The target, a DUF6292 domain-containing protein from Streptosporangiaceae: MGTPDRTDPRGHVHRADPRGYVQAVAAALAELGLENGGAVPDDRPGGPRRVLVIHFDGGFGTENINFADAEALRLGWDEERGWTLQEVLPGRFRPFRIDYHDLGLGLVPEPSQVAEVVRRALGEDLRLRPGEGPRLRRAADDDPALEAALAPYA
The starting binder, an 83-residue minibinder: MMSEEEMYRELKELMREIFKLFRELRENKDLDEDEREELKRELRELIDEAFELIEELREEEDDDELYNVAQMLRYIERKIANR

In silico complex, binder last:
Amino acid sequence: MGTPDRTDPRGHVHRADPRGYVQAVAAALAELGLENGGAVPDDRPGGPRRVLVIHFDGGFGTENINFADAEALRLGWDEERGWTLQEVLPGRFRPFRIDYHDLGLGLVPEPSQVAEVVRRALGEDLRLRPGEGPRLRRAADDDPALEAALAPYA
Amino acid sequence: MMSEEEMYRELKELMREIFKLFRELRENKDLDEDEREELKRELRELIDEAFELIEELREEEDDDELYNVAQMLRYIERKIANR
């Protein structure tokens, strides 16, 4: 099987809780001076997908010309697409909208690598690709490699 | 009685003011303690108004945007409560 620890009752691969991994990224961000509120689930109730966000404190967007219009910045992790830097912008007909910027780092890059890419993007040293990026897996897939990568942070 | 469109318009304006005040609280190094507490009080009042609109709007439609707004408001609330 994929994991030595355990299966759900139907024999499927055990799904690790990604919060520990995302919190490790939040800590790495804070070590670089990018203050934030830690990992928070961002999935709607009833959704099948593991999704979390890290909300940045204010101030980053006003000092970075690439994000000067942002009302807020957040960093999202999605088990299907990986990491995105998310610009919260004024909406036209709704309270706001979100523009996504793909980090292009896969699903479980090292926390320090994620933090450094974000630092460089906010420091104008790096331009991120617009959009959410490609779907790397489906949430319903059994993916022992993903679960093994997330498990050490639990 | 406000229509759904009017409620969204008001929520939009509240969010703009909330973000403006939160940015001021975070970035203005010249605020003294009394000014800081006044900004926090204003923010809490605006956030309460925004949550009231969100509750009303959710009864008519429950979409991802309202969920995201509520999540951000909770985050701001936590930050101004923690020192």
């Amino acid at each position: 099987m994929g994991t030595p620890d355990r299966t759900d009752p139907r024999g499927h691969v055990h799904r690790a809780d990604p919060r520990g991994y995302v919190q490790a990224v939040a800590a790495a961000l804070a070590e670089l001076g990018l203050e934030n509120g830690g990992a928070v689930p961002d999935d709607r109730p009833g959704g099948p997908r593991r999704v979390l966000v890290i909300h940045f404190d204010g101030g980053f967007g006003t000092e970075n010309i690439n994000f000067a219009d942002a009302e807020a910045l957040r960093l999202g992790w999605d088990e299907e697409r990986g990491w995105t830097l998310q610009e919260v912008l004024p909406g036209r007909f709704r309270p706001f909208r979100i523009d996504y910027h793909d980090l292009g780092l896969g699903l479980v890059p090292e926390p320090s690598q994620v933090a450094e890419v974000v630092r460089r993007a906010l420091g104008e040293d790096l331009r991120l690709r617009p959009g959410e990026g490609p779907r790397l897996r489906r949430a319903a897939d059994d993916d022992p490699a993903l679960e093994a990568a997330l498990a050490p942070y639990a | 009685m406000m229509s759904e469109e009017e409620m969204y318009r008001e929520l939009k304006e509240l969010m703009r003011e909330i973000f403006k005040l939160f940015r001021e609280l975070r970035e203005n190094k010249d605020l003294d303690e009394d000014e800081r507490e006044e900004l926090k009080r204003e923010l809490r009042e605006l956030i309460d108004e925004a949550f009231e609109l969100i509750e009303e709007l959710r009864e008519e439609e429950d979409d991802d945007e309202l969920y995201n707004v509520a999540q951000m408001l909770r985050y701001i609330e936590r930050k101004i409560a923690n020192r």

The target's site combined several kinds of surface. Strands supplied V53, H55, E71, A72, R74, V88, P90, F96 and I98. Loops supplied E35, N36, G37, V40, P41, D42, D43, R44, P45, F56, D57, G58, G59, A70, G91, R92, F93, R94 and P95. Greasy residues such as V88, P95 and F96 therefore lay near acids (E35, D42, D43, D57, E71) and arginines (R44, R74, R92, R94). A binder had to satisfy both the oily and the charged parts.

Each step below tried one or more replacements on the parent, the best design so far. The structures and the effects on binding are all plausible estimates from a structure prediction model; nothing was measured in a laboratory.

### Step 1: D64P, N68D and V69A

These three replacements sat on the binder's helix 3. Together they were superior to the starting design by the score, and the triple variant became the parent. The starting design had given no trustworthy pose, so there were no old contacts to compare. In the new model, binder D68 formed a salt bridge with target R44 and rested against target F96, although it also sat near the like-charged D42. Binder A69 lay against F96 too, while P64 came only marginally close to R44. An acid facing an arginine is a sensible pairing, which may have helped, but the step could not divide the credit among the three.

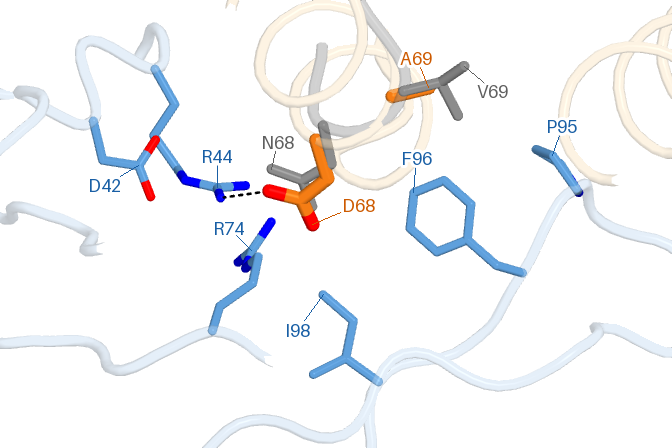
Close-up of N68D and V69A, with the old side chains in gray, the new ones in orange and target residues D42, R44, R74, P95, F96 and I98 in blue. The close-ups each come from a single predicted structure, whose polar contacts are dashed; the description keeps to bonds found in a majority of the models.

### Step 2: A69W

This replacement put the largest common side chain at position 69 on helix 3. It was inferior to the parent by the score, so A69 stayed. In the parent, the small alanine sat against target F96. With W69, the model no longer offered a pose worth trusting, so no new contact could be read. Tryptophan is far bulkier than alanine, and the likely problem was a lack of room beside F96.

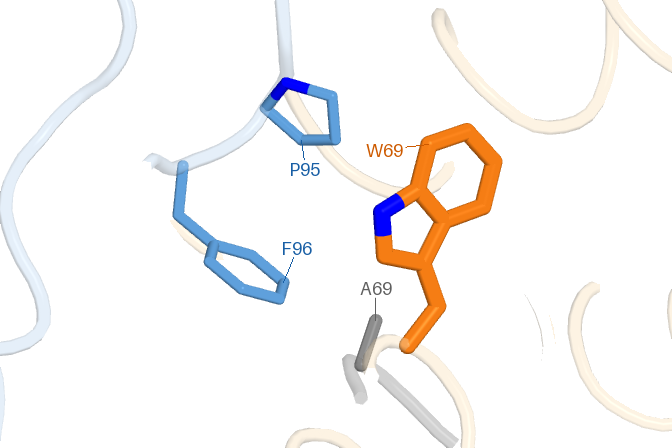
Close-up of A69W, with target residues P95 and F96.

### Step 3: L11N

Position 11 is on helix 1, where the replacement exchanged an oily side chain for a polar one of similar size. By the score the variant was inferior, and the parent kept L11. That leucine had been nestled against target P95. Once asparagine replaced it, the predicted binding pose became unreliable. Asparagine's polar amide probably suited the greasy proline less well than leucine did.

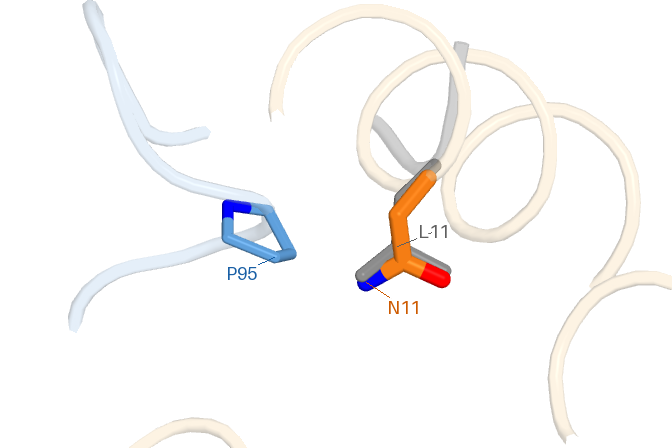
Close-up of L11N, with target residue P95.

### Step 4: A69E

Here position 69 received a longer, negatively charged side chain. The result was roughly level with the parent by the score, and A69 was retained. E69 touched both P95 and F96 of the target, and its side chain hydrogen-bonded to the backbone of F96. Binder F19 also gained contact with F96, while binder D68 lost its own. The gains and the loss may have offset each other. This position tolerated glutamate in the model, even though it had not accommodated tryptophan.

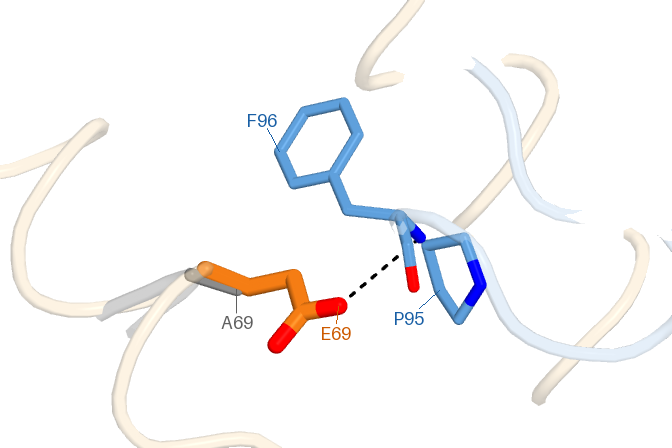
Close-up of A69E, with target residues P95 and F96.

### Step 5: M15Q

M15 lies on helix 1, one turn along from L11. Replacing it with glutamine was inferior by the score, and the parent was unchanged. The methionine had been in contact with target F96. Q15 left the model without a dependable pose, so the loss could not be traced contact by contact. Glutamine is close to methionine in length but much more polar, which was probably a poor match for an aromatic, oily neighbor.

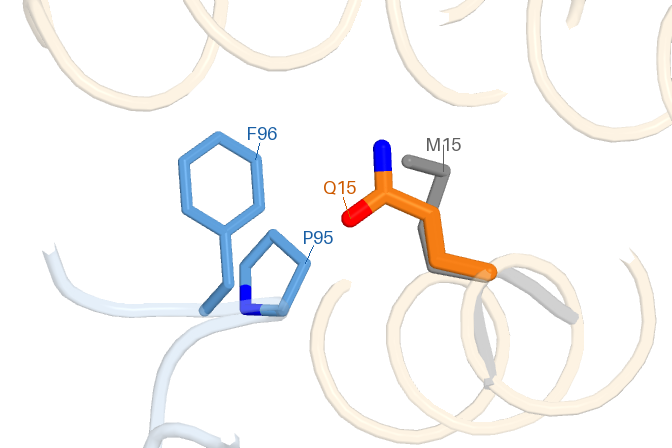
Close-up of M15Q, with target residues P95 and F96.

### Step 6: F19L

Further along helix 1, this replacement kept position 19 hydrophobic but removed its aromatic ring. It was inferior to the parent by the score, so F19 remained. The phenylalanine had covered target E71 and A72. The leucine variant yielded no pose that could be relied on. Leucine is smaller than phenylalanine and probably filled this part of the site less completely.

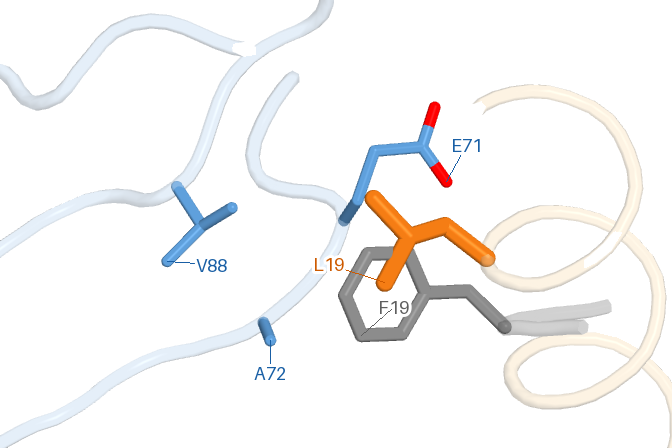
Close-up of F19L, with target residues E71, A72 and V88.

### Step 7: K79R

This replacement on helix 3 kept the positive charge and changed the group carrying it. The variant was superior by the score and became the parent. K79 had made a salt bridge with target D57. R79 kept that bridge, added a side-chain hydrogen bond to the backbone of target N36, and lay against G37. Arginine's larger charged group can form more hydrogen bonds than lysine's, a likely reason that it served this loop better.

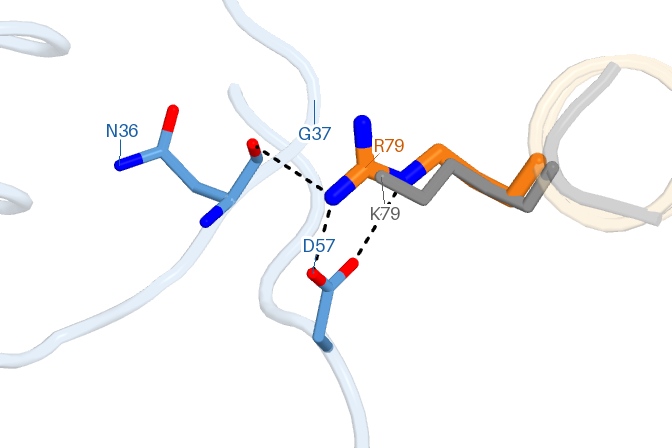
Close-up of K79R, with target residues N36, G37 and D57.

### Step 8: Y67V

Position 67, on helix 3, went from a large aromatic side chain to a small branched one. The variant was far inferior to the parent by the score, and Y67 was kept. The tyrosine had rested on target P45. The valine met D43 instead, so an oily side chain now faced an acid. Elsewhere, binder R79 lost its hydrogen bond to the backbone of N36. The lost aromatic surface probably mattered, though the size of the drop is hard to assign to any single contact.

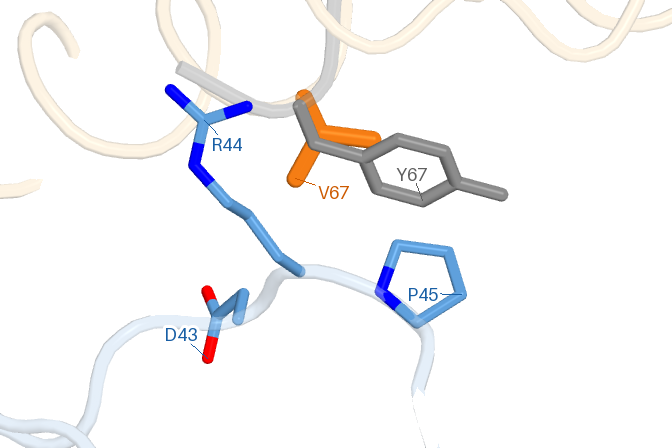
Close-up of Y67V, with target residues D43, R44 and P45.

### Step 9: F19L

The replacement from step 6 was now tested again, with R79 in the parent. It was again inferior by the score, and F19 stayed. In this parent, F19 covered target E71, A72 and V88. This time the model did supply a pose, in which L19 touched only F96. Three contacts on helix 3 also vanished: binder D68 near D42, which had been a like-charge approach, binder Q71 against H55, and binder M72 against the target's R74. The smaller leucine probably left part of the surface uncovered, an explanation consistent with both tests.

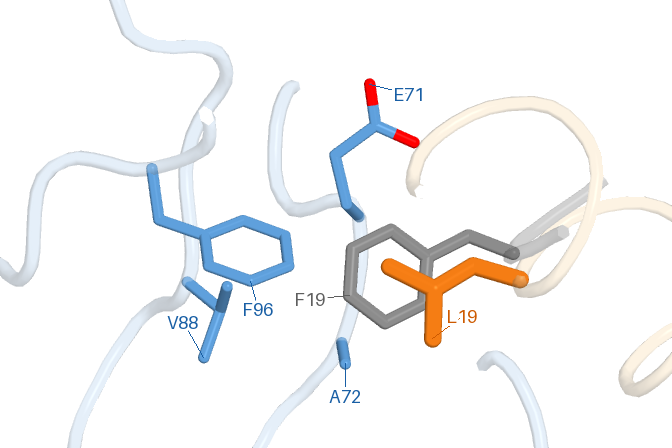
Close-up of F19L, with target residues E71, A72, V88 and F96.

### Step 10: Y75Q

This replacement on helix 3 exchanged an aromatic side chain for a polar, non-aromatic one. The outcome was far inferior by the score, so the parent held on to Y75. The tyrosine had sat against target G37 and H55 and hydrogen-bonded to D57. Q75 kept only the contact with H55. Its neighbor R79 lost both the hydrogen bond to the backbone of N36 and its contact with G37, though it now lay against D57. Binder F19 also lost A72. Glutamine can form hydrogen bonds, but it has no ring, and the model did not give it the tyrosine's bond to D57.

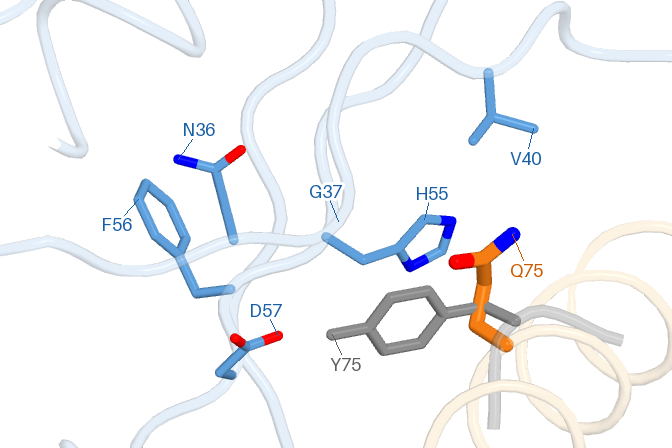
Close-up of Y75Q, with target residues N36, G37, V40, H55, F56 and D57.

### Step 11: L11F

Position 11 was revisited with a larger hydrophobic side chain. By the score this was far inferior, and L11 survived. Both side chains touched target P95, so the direct contact did not explain the drop. The surroundings did change. Binder K12 exchanged a hydrogen bond to the backbone of G91 for contact with R94, R16 gained a bond to that same G91 backbone, and M15 moved against P95. Binder F19 lost A72, and Q71 lost H55. Phenylalanine's extra bulk may have disturbed the fit of helix 1.

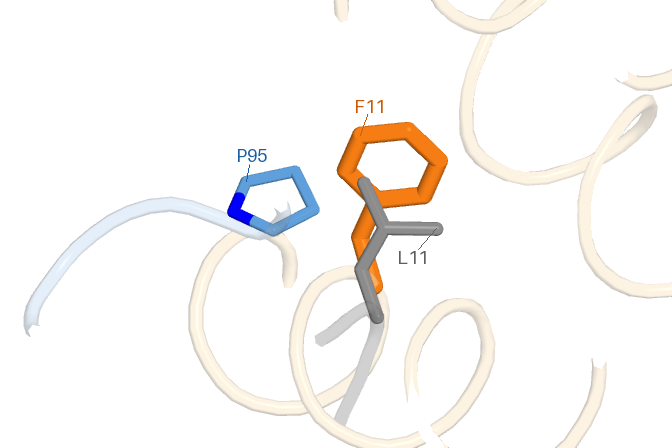
Close-up of L11F, with target residue P95.

### Step 12: R79L

Here the arginine installed in step 7 gave way to an uncharged, oily side chain. The variant was inferior to the parent by the score, and R79 remained. L79 still touched target D57, but the salt bridge to it was gone, as were the hydrogen bond to the backbone of N36 and the contact with G37. Binder K12 gained contacts with R92 and R94, two residues of its own charge, while F19 lost A72 and M72 lost the target's R74. Leucine has no charge to offer an aspartate, the likeliest reason for the decline.

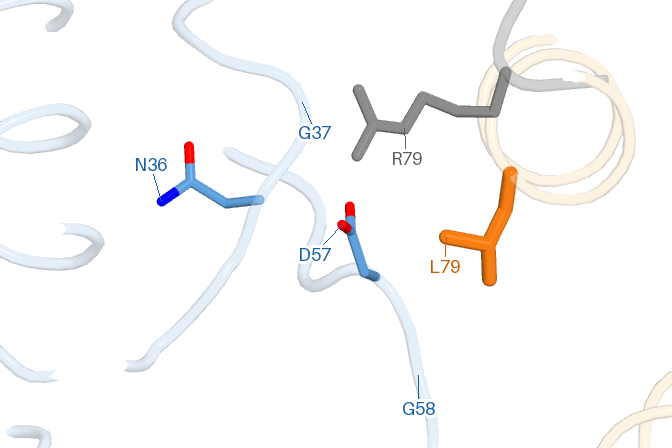
Close-up of R79L, with target residues N36, G37, D57 and G58.

### Step 13: Y67M

Methionine, long and flexible, now took the place of Y67. The result was inferior by the score, and the tyrosine stayed. M67 kept the contact with target P45 and added D43 and R44, so it touched more residues than Y67 had. The one recorded loss lay elsewhere, a hydrogen bond from binder K12 to the backbone of R92. The contacts therefore do not account for the result. Like valine in step 8, methionine lacks an aromatic ring, which may be what this position missed.

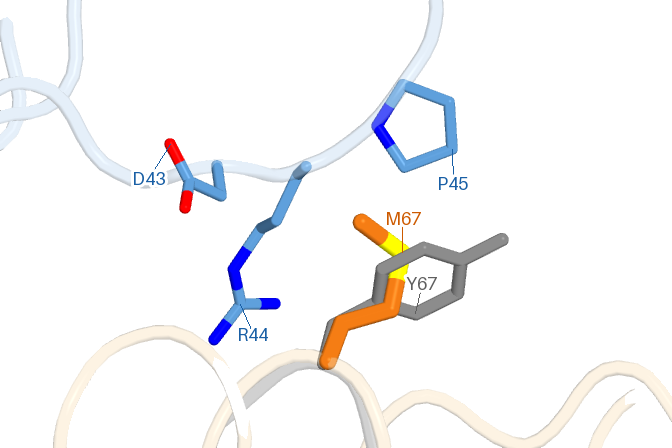
Close-up of Y67M, with target residues D43, R44 and P45.

### Step 14: Y75H

Position 75 was tried again, this time with a smaller ring that is also polar. The histidine variant was superior by the score and became the parent. H75 kept the contact with target H55 and the hydrogen bond to D57, the bond that glutamine had lost. Contact with G37 disappeared for both H75 and R79, while R79 now lay against D57. An aromatic side chain that can also hydrogen-bond seems to suit this spot. The contacts do not show why histidine should outdo tyrosine, which has both features.

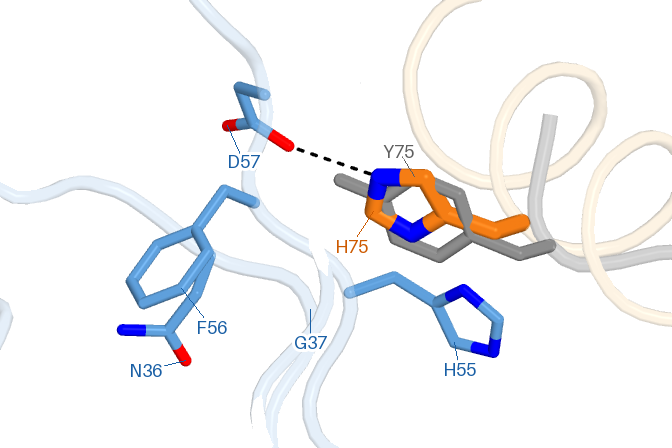
Close-up of Y75H, with target residues N36, G37, H55, F56 and D57.

### Step 15: E65V

This replacement, near the start of helix 3, removed a negative charge and put in a compact oily side chain. It was superior to the parent by the score and was carried forward. E65 had rested against target R94. V65 still touched R94 and also reached P95 and F96. In addition, the binder's own R74 gained a salt bridge with target D43. Valine probably matched the greasy P95 and F96 better than a charged glutamate could.

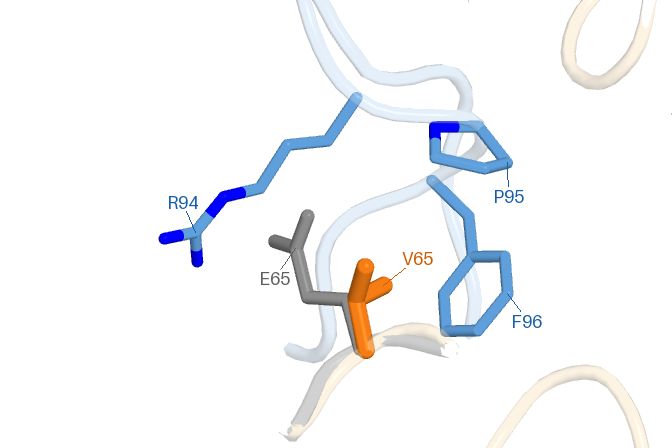
Close-up of E65V, with target residues R94, P95 and F96.

### Step 16: R83Y

The last residue of the chain, in a loop after helix 3, changed from a charged side chain to an aromatic one. The variant was superior by the score and became the parent. R83 had made no lasting contact with the target. Y83 hydrogen-bonded to target D57 and lay against it. Binder R79 gained a salt bridge with E35, and R26 gained contact with G58. There were losses too: K12's hydrogen bond to the backbone of R92, F19's contact with V88 and E27's with G59. Tyrosine, with both a ring and a hydroxyl, probably made better use of D57.

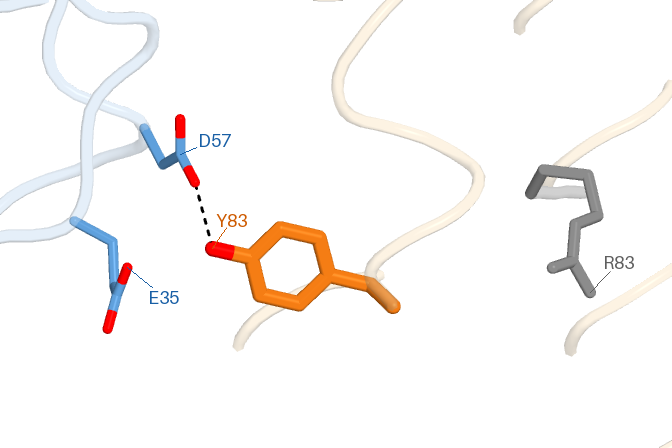
Close-up of R83Y, with the old binder laid onto the new pose and target residues E35 and D57.

### Step 17: F19Y, F22L and R78W

Two of these replacements were on helix 1 and the third on helix 3. The combination was far inferior to the parent by the score, and none was kept. Y19 still covered target E71 and A72, as F19 had. F22 had rested on D57, whereas L22 made no steady contact. Position 78 merely shifted from a faint touch on G37 to one on D57. Elsewhere, K12 exchanged its hydrogen bond to the backbone of G91 for one to the backbone of R92, plus contact with R94. Binder E61 lost its salt bridge with R94, and H75 its hydrogen bond to the backbone of F56. Losing the larger F22 side chain may have hurt, but the blame cannot be divided among three simultaneous changes.

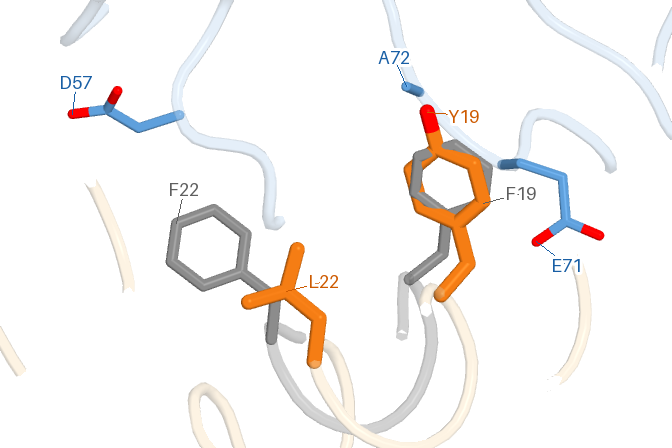
Close-up of F19Y and F22L, with target residues D57, E71 and A72.

### Step 18: Q71L

On helix 3, a polar side chain made way for an oily one of similar size. The variant came out about even with the parent by the score, and Q71 was kept. The glutamine's side chain had hydrogen-bonded to the backbone of target P41. L71 lost that bond and only grazed V40, P41, D42, V53 and H55. Meanwhile binder Y67 gained hydrogen bonds to the backbones of D43 and R44, and M72 moved from the target's R74 to H55. These new contacts may have made up for the lost one.

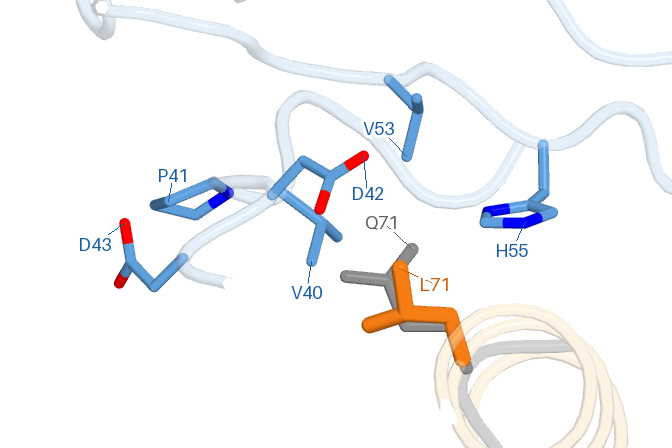
Close-up of Q71L, with target residues V40, P41, D42, D43, V53 and H55.

### The best design

The parent from step 16 was the best overall, far superior to the starting design by the score and with a confidently predicted interface. It carried D64P, E65V, N68D, V69A, Y75H, K79R and R83Y.

The final binder: MMSEEEMYRELKELMREIFKLFRELRENKDLDEDEREELKRELRELIDEAFELIEELREEEDDPVLYDAAQMLRHIERRIANY

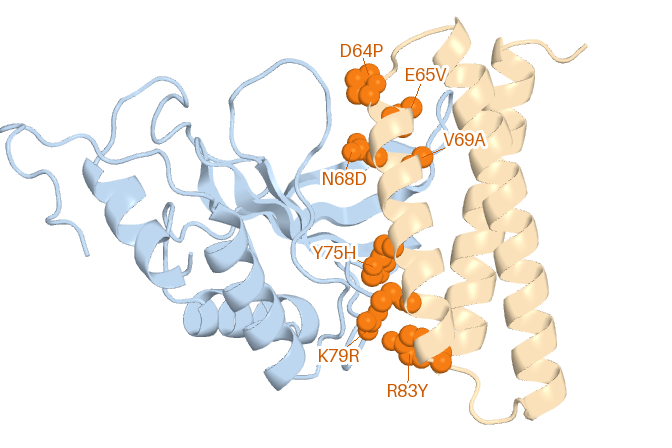
The whole final complex, with the target in pale blue, the binder in pale orange and the side chains that differ from the start as orange spheres.

### What this target wants from a binder

The predictions favor two binder helices, 1 and 3, that cover the greasy strip and reach the charged loops beside it. On helix 1, position 11 should be a mid-sized oily residue against P95: leucine outdid both polar asparagine and bulkier phenylalanine. Methionine suited position 15, beside F96, better than glutamine did. Phenylalanine at 19 beat leucine twice; tyrosine there was tried only in company, so it remains unjudged, as does leucine at 22.

On helix 3, valine at 65 was favored over glutamate near P95 and F96. Position 69 favored alanine over tryptophan but tolerated glutamate. Position 67 favored tyrosine over valine and methionine. At 75, a ring that can hydrogen-bond to D57 did best, with histidine ahead of tyrosine and glutamine far behind. Position 79 called for a positive charge facing D57, preferably arginine. Tyrosine at 83 added another partner for D57, while 71 accepted either glutamine or leucine. D68 paired well with the arginines R44 and R74 in the final model, but it arrived with two other changes, so its own value is unproven.

The things to avoid, as far as these predictions go, are polar side chains against P95 and F96, the loss of the charge facing D57, and very bulky residues where the helices sit close to the target.